# Pairing a minibinder with a Leviviricetes coat protein

An exposed β-strand poses a chemical problem: its backbone can hydrogen-bond with almost any other strand, so a binder must earn its specificity through side chains. On this Leviviricetes coat protein, those side chains faced hydrophobic helices on one side of the sheet and a patch of charged residues on the other. All structures and outcomes here were computed, and none was measured.

Target sequence: MFSDPISVLYEGAAHNHARTSADNPSTFTYVDETDGVTQTVSVRQTTSKSRFRHEFRISRSKIAADPITLANGEIGASVYLVIDEPRAGFTDTDLNDIAASLFKYLSGAAPSDTTNVLKLLTGEY

Starting binder, 63 residues: GYARIWLIIVAEDKNGLPRVPAAIRIKIGEEPPDDDPLNRRERALDRALDNGDAQEVKRILDQ

Predicted complex (target, then binder):
Amino acid sequence: MFSDPISVLYEGAAHNHARTSADNPSTFTYVDETDGVTQTVSVRQTTSKSRFRHEFRISRSKIAADPITLANGEIGASVYLVIDEPRAGFTDTDLNDIAASLFKYLSGAAPSDTTNVLKLLTGEY
Amino acid sequence: GYARIWLIIVAEDKNGLPRVPAAIRIKIGEEPPDDDPLNRRERALDRALDNGDAQEVKRILDQ
Repeated sequence: MFSDPISVLYEGAAHNHARTSADNPSTFTYVDETDGVTQTVSVRQTTSKSRFRHEFRISRSKIAADPITLANGEIGASVYLVIDEPRAGFTDTDLNDIAASLFKYLSGAAPSDTTNVLKLLTGEY
Repeated sequence: GYARIWLIIVAEDKNGLPRVPAAIRIKIGEEPPDDDPLNRRERALDRALDNGDAQEVKRILDQ
């Protein structure tokens, strides 16, 4: 079970994201009251006859009213980690090793180095 | 077996318009010729990422 709270970065500093749902998806929320921003971490598990799908999502959102309909809508950004595997065949160790290699490359040479994420975001190849 | 590990970034610009999604897609093994709903969803997501269709990517991910 994921901890409550989980400590996740927001604007370069760690913030507690308190559990706001224990269902599937489970959610963890931090609110920046000054800027009116909500950051949500969500964990979702989906299954089918032959597959598992594991999702870890970090979303940052700001609610804004549509000036025409007056209905509220969300604007923002999300980062999804999705692992989709067969019910049999791969071990958790194998998939964890691959995911960890991806994370270490994206974190660069230092723990806070996001150079490779920025390359991805700017469309480098 | 067949597995996928995907990191996907979906965002709107300062005007609320969708940016082109960014993704790293790691595919392991060969895709089976099956009709599993999650495999169909993954194929649709793969196509939406290839097309740069941010709205379709978000729609599929939020299902």

The binder's first strand paired with the target from Gly76 to Asp84. Its third strand lay against the target's helices, while its own helices approached the charged patch. Each step made one or more swaps in the best design so far.

## Step 1: Ala11→Asp, Asp36→Tyr and Leu38→Trp

Binder Ala11, in the first strand, rested on target Ala77. Loop residue Asp36 hydrogen-bonded to target Ser48 and Ser50 and touched Arg51, while Leu38, in the first helix, lay against target Ser48, Arg51 and Arg53.

Predicted affinity decreased sharply, and the swaps were discarded. No reliable binding pose emerged. A charge at a nonpolar contact, lost hydrogen bonds or added bulk could each have been responsible.

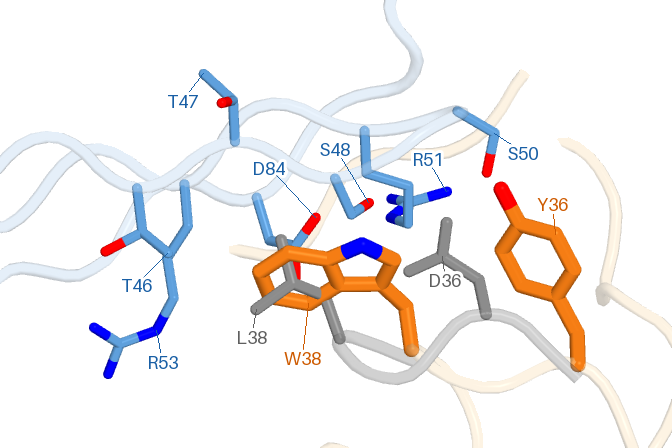
Leu38→Trp and Asp36→Tyr, laid onto the earlier pose near target Ser48, Ser50, Arg51 and Arg53, with old side chains gray, new ones orange and target residues blue. Only one of the repeated predictions is pictured each time, with dashes for its possible hydrogen bonds; the discussion ignores those that don't recur across predictions.

## Step 2: Leu61→Tyr

In the binder's second helix, Leu61 packed against target Tyr80 and made a backbone hydrogen bond to target Arg44.

The swap brought a large decrease in predicted affinity and was dropped. The model could not place the binder with confidence. A rigid aromatic ring may have fitted less easily here than leucine.

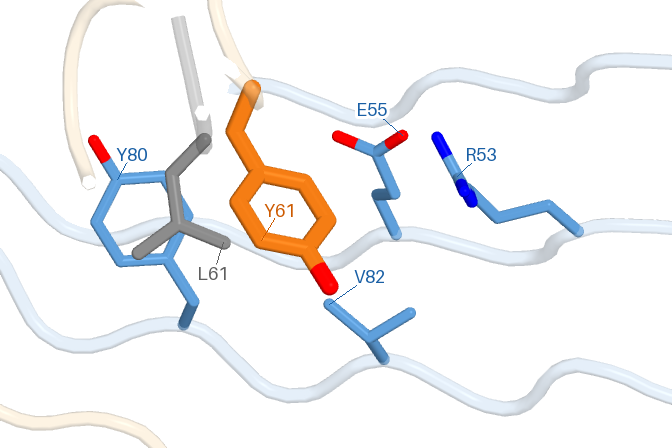
Leu61→Tyr beside target Arg53, Glu55, Tyr80 and Val82.

## Step 3: Tyr2→Glu, Ile5→Met and Asp34→Ser

Binder Tyr2 made a backbone hydrogen bond to target Arg51, and Asp34, another loop residue, grazed target Ser50. First-strand Ile5 nestled against target Ile83 and Ile98.

Predicted affinity decreased steeply, so the starting design stayed. The pose became uncertain. Methionine favors strands less than isoleucine does, which may have mattered, but its effect was not isolated.

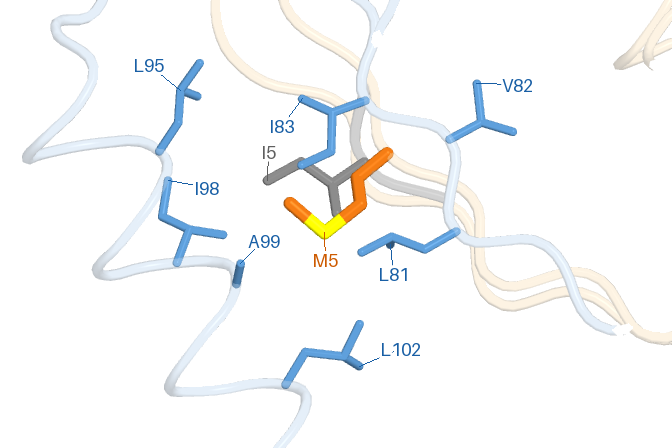
Ile5→Met among target Ile83, Leu95, Ile98 and Leu102.

## Step 4: Leu7→His

Leu7 pointed from the binder's first strand onto target Val79 and Leu81.

This variant was rejected after a large decrease in predicted affinity. It had no dependable pose. Histidine's ring nitrogens need hydrogen-bond partners, and these hydrocarbon surroundings probably offered none.

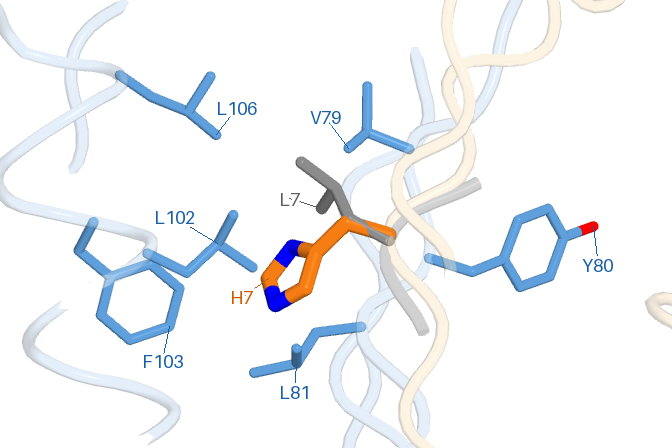
Leu7→His, laid onto the earlier pose near target Val79, Leu81, Leu102 and Phe103.

## Step 5: Asp36→Leu, Glu42→Thr and Leu61→Trp

Binder Asp36 bonded to target Ser48 and Ser50, and Leu61 leaned on target Tyr80. Glu42, in the first helix, sat against the similarly charged target Asp84.

Together the swaps decreased predicted affinity, and none was kept. Leu36 made no lasting contact and Thr42 only brushed target Asp84. Trp61 spread across target Arg53, Tyr80 and Val82, so a large ring could be accommodated. That packing may not have repaid the lost polar bonds and the contacts that binder Ile5 and Ile9 gave up with target Ile98 and Leu121.

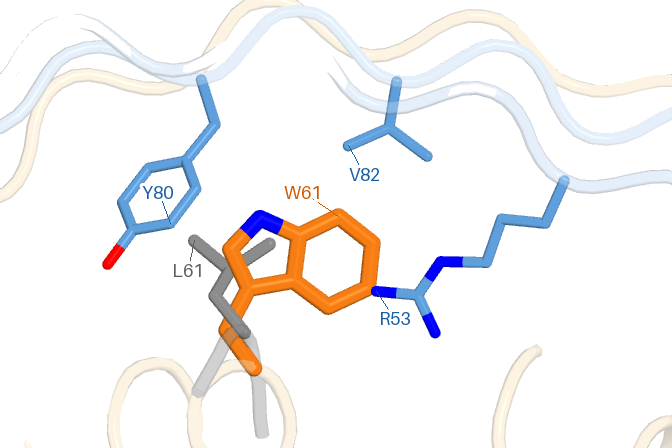
Leu61→Trp with target Arg53, Tyr80 and Val82.

## Step 6: Leu38→Ile

Binder Leu38 packed against target Ser48, Arg51 and Arg53.

Predicted affinity increased, making this the best design so far. Of those partners, Ile38 retained only Arg51. Binder Asp62 gained a backbone hydrogen bond to target Arg44, while Asp36 lost bonds to the target serines. Isoleucine branches closer to the backbone and may have fitted better, but the contacts did not explain the gain.

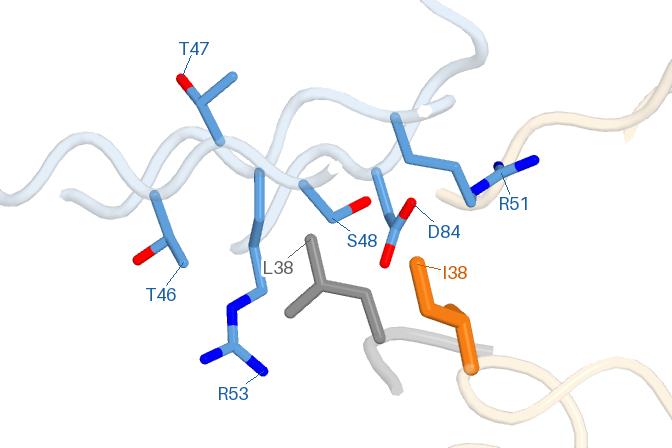
Leu38→Ile near target Thr46, Thr47, Ser48, Arg51 and Arg53.

## Step 7: Glu12→Lys

At the far end of the paired strand, binder Glu12 touched target Ile75. It bonded to target Gly76 backbone to backbone and through a further hydrogen bond.

A large decrease in predicted affinity ruled the swap out. Lys12 kept only the backbone pairing. Lysine's side chain cannot accept a hydrogen bond as glutamate's can, so this end of the strand was probably held less firmly.

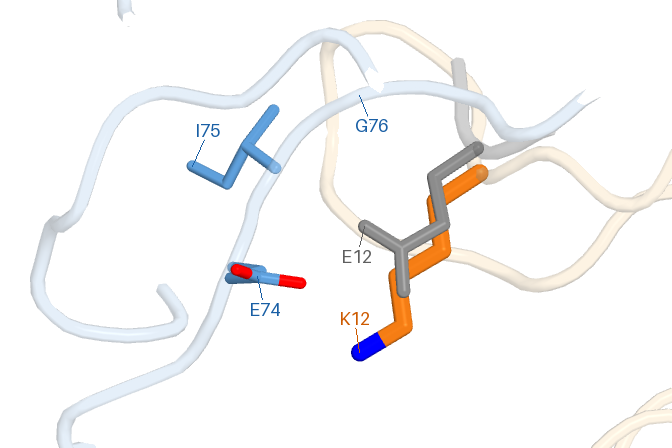
Glu12→Lys alongside target Glu74, Ile75 and Gly76.

## Step 8: Trp6→Tyr

Binder Trp6, in the first strand, paired with the backbone of target Val82 and also packed against that residue.

The swap increased predicted affinity and was carried forward with Ile38. Tyr6 kept the pairing but lost the packing. Nearby, binder Arg4 formed a salt bridge with target Asp84, despite nearing target Arg51, and binder Leu7 packed on target Val79. The smaller ring may have let the strands settle together better.

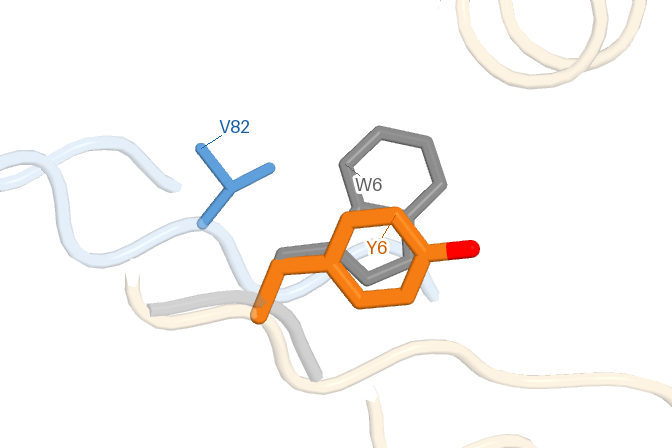
Trp6→Tyr next to target Val82.

## Step 9: Glu42→Leu

In the best design so far, binder Glu42 formed a salt bridge with target Arg53 and rested against target Asp84.

Predicted affinity decreased markedly, and glutamate stayed. Leu42 touched only target Asp84, and binder Ile38 lost contact with target Thr46 and Thr47. The likely cost was surrendering the salt bridge for a side chain that found no new packing partner.

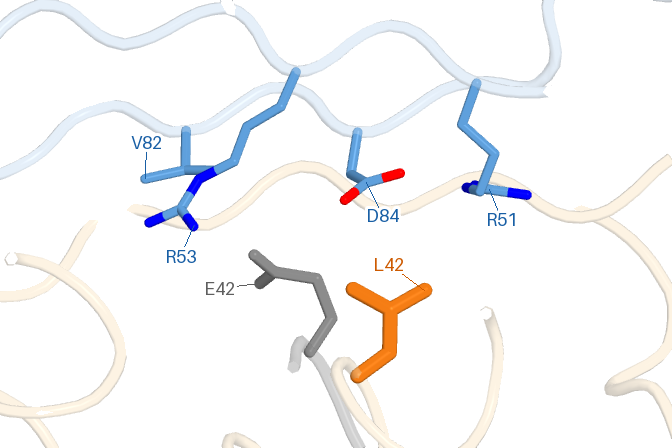
Glu42→Leu amid target Arg51, Arg53, Val82 and Asp84.

## Step 10: Ala22→Val, Asp36→Gly and Arg41→Leu

Binder Ala22, in the third strand, touched target Leu120. Asp36 again bonded to target Ser48 and Ser50, and Arg41, in the first helix, stood near the positive target Arg44 and Arg53.

The set was abandoned, with predicted affinity greatly decreased. Val22 still met target Leu120, Leu41 skimmed target Arg53, and Gly36 had no stable partner. Binder Arg4 also lost its salt bridge. Glycine may have left the loop loose and unanchored, though the other swaps could have contributed.

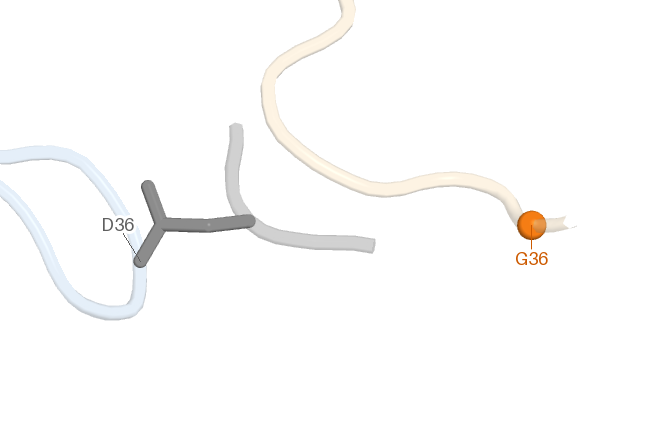
Asp36→Gly, with the old binder laid onto the new pose and no target residue near enough to draw.

## Step 11: Lys58→Tyr

Lys58, in the binder's second helix, had no persistent contact with the target.

Tyrosine decreased predicted affinity and was not retained. It made only glancing contact with target Tyr80, while binder Arg41 lost its like-charge contact with target Arg44. Neither change accounted for the result.

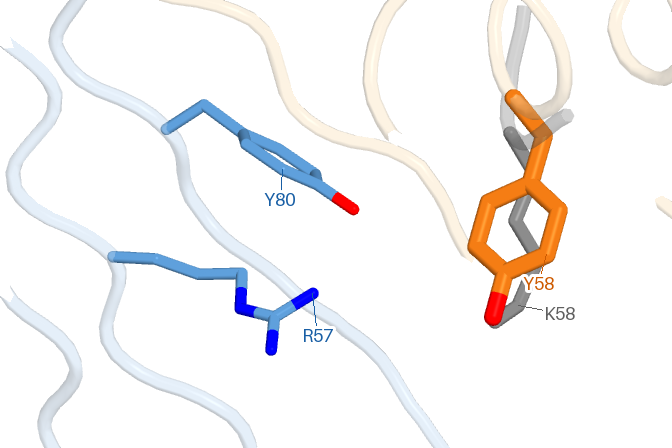
Lys58→Tyr near target Arg57 and Tyr80.

## Step 12: Ile5→Val, Glu12→Arg and Arg41→Gln

Binder Ile5 packed on target Ile83 and Ile98, Glu12 made its hydrogen bonds with target Gly76, and Arg41 faced target Arg44 and Arg53.

Predicted affinity decreased, leaving the best design so far in place. Val5 kept both partners, and Gln41 hydrogen-bonded to target Arg53. However, Arg12 retained only the backbone pairing, and binder Arg4 lost its salt bridge. The resemblance to Lys12 made Arg12 a plausible, though unproven, cause.

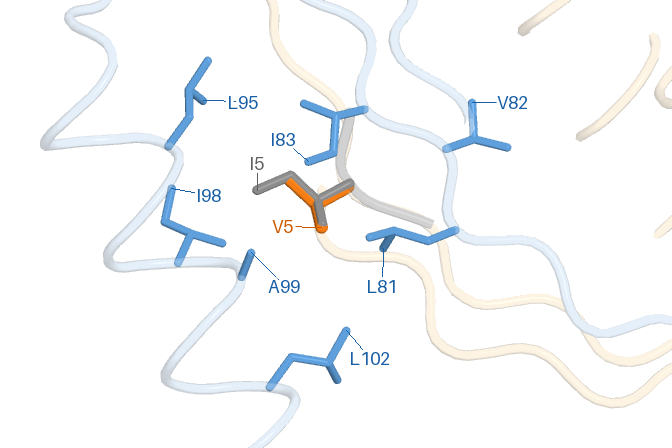
Ile5→Val facing target Ile83, Leu95, Ile98 and Leu102.

## Step 13: Glu12→Thr

Binder Glu12 still held target Gly76 through both backbone pairing and its additional hydrogen bond.

Predicted affinity decreased, and the swap was set aside. Thr12 preserved the pairing alone. Threonine suits strands but was probably too short to supply the other bond. Because it is neutral, positive charge could not have been the only difficulty at this position.

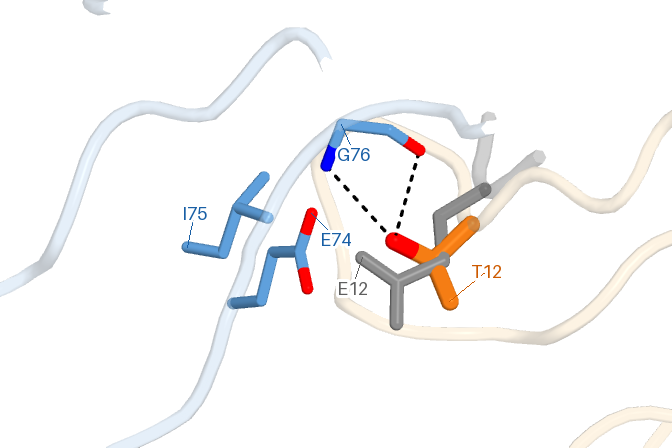
Glu12→Thr opposite target Glu74, Ile75 and Gly76.

## Step 14: Pro18→Val, Arg41→Gln and Glu42→Met

Binder Pro18, in the second strand, made no regular contact. Arg41 lay near target Arg44 and Arg53, while Glu42 bridged to target Arg53 and touched target Asp84.

An increase in predicted affinity made this the best design so far. Val18 stayed clear of the target, Gln41 lightly touched target Arg53, and Met42 packed on target Val82 and Asp84. Binder Ile38 gained target Phe52, although Ile9 and Ala11 lost some packing and Glu12 lost its extra bond.

Glutamine may have eased repulsion, while flexible methionine reached a valine that Leu42 had missed. No swap could be credited alone, and Gln41 had also appeared in the weaker-scoring set of step 12.

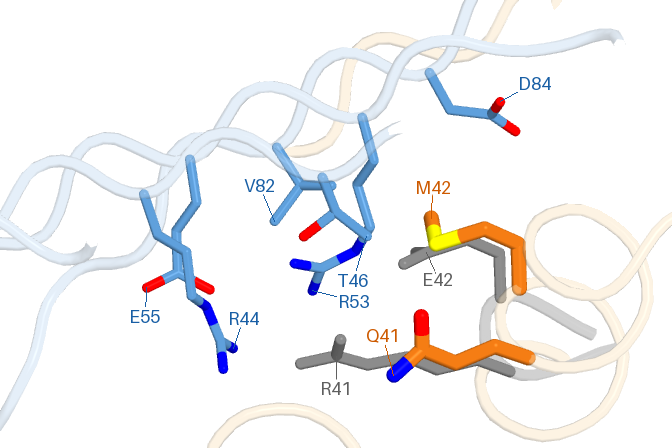
Glu42→Met and Arg41→Gln near target Arg44, Arg53, Val82 and Asp84.

## Step 15: Gly1→Ser

The binder's terminal Gly1 just grazed target Phe90.

Predicted affinity was essentially unchanged, so glycine remained. Ser1 packed against target Phe90, but a small contact at a presumably mobile chain end seemed to add little.

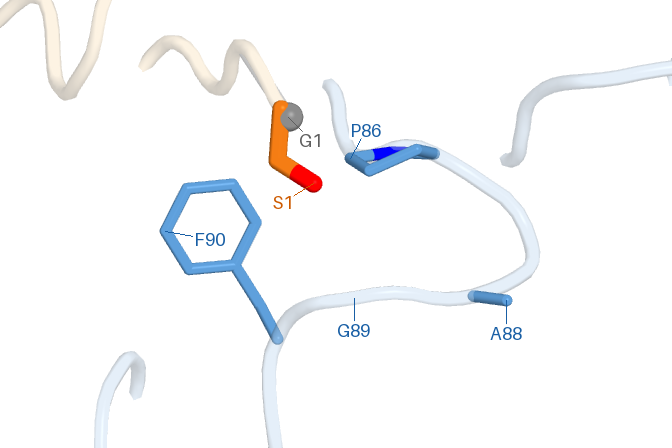
Gly1→Ser by target Pro86, Ala88, Gly89 and Phe90.

## Step 16: Glu12→Gln, Leu61→Ile and Asp62→Glu

Binder Glu12 now made only the backbone pairing with target Gly76. Leu61 contacted target Arg44 and Tyr80, and its helix neighbor Asp62 formed a salt bridge with target Arg57 and a hydrogen bond with target Tyr80.

Predicted affinity held about level, and the swaps were not adopted. Gln12 kept the pairing, Ile61 added target Val82 and a backbone bond to target Arg53, and Glu62 preserved both polar interactions. These conservative swaps probably maintained the existing chemistry, although opposing effects could have cancelled.

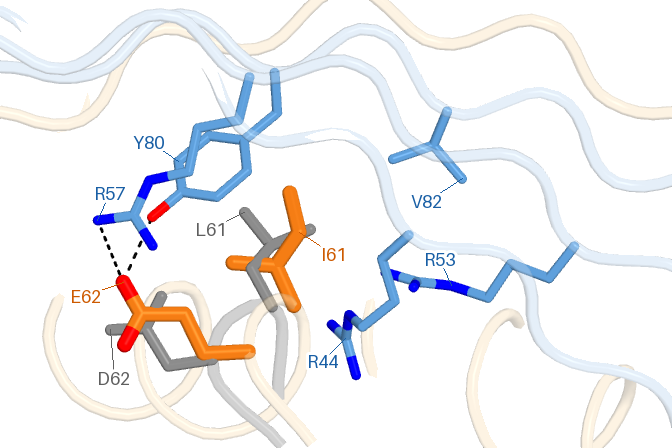
Leu61→Ile and Asp62→Glu with target Arg44, Arg53, Arg57, Tyr80 and Val82.

## What the target asked of a binder

The best design overall came from step 14 and carried Trp6→Tyr, Pro18→Val, Leu38→Ile, Arg41→Gln and Glu42→Met. Its predicted affinity had increased greatly over the start, and its interface was modelled with confidence.

Final sequence: GYARIYLIIVAEDKNGLVRVPAAIRIKIGEEPPDDDPINRQMRALDRALDNGDAQEVKRILDQ

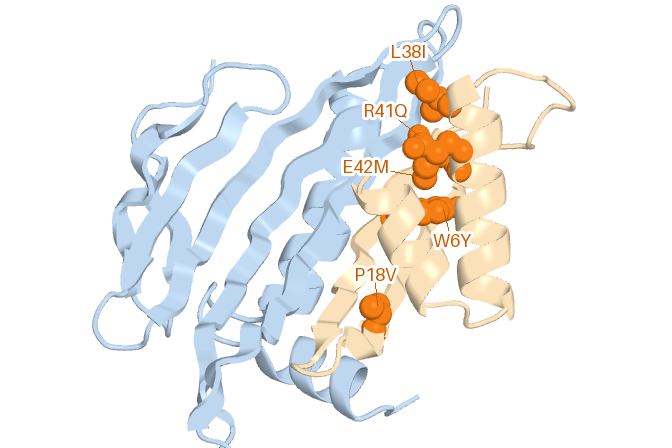
The final complex, with the target pale blue, the binder pale orange and side chains that differ from the start as orange spheres.

The predictions favored a binder strand whose residues 4, 6, 8, 10 and 12 paired with the target's backbone from Asp84 to Gly76. Aliphatic side chains at binder positions 5, 7, 9, 22, 24, 26 and 28 covered the hydrophobic surface, including target Val79, Leu81, Ile83, Ile98, Leu102 and Leu120. Tyrosine was preferred to tryptophan at position 6.

Around the charged patch, the favored binder placed Arg4 by target Asp84, Asp36 by target Ser48 and Ser50, and an acid at position 62 by target Arg57. It packed with Ile38 and an aliphatic residue at 61, and it benefited from Gln41 and Met42 as a set with Val18.

The predictions argued against histidine at binder position 7, lysine or threonine at 12, leucine at 42, and tyrosine at 58 or 61. Replacing Asp36 also looked unpromising, though it was only ever tested alongside other swaps.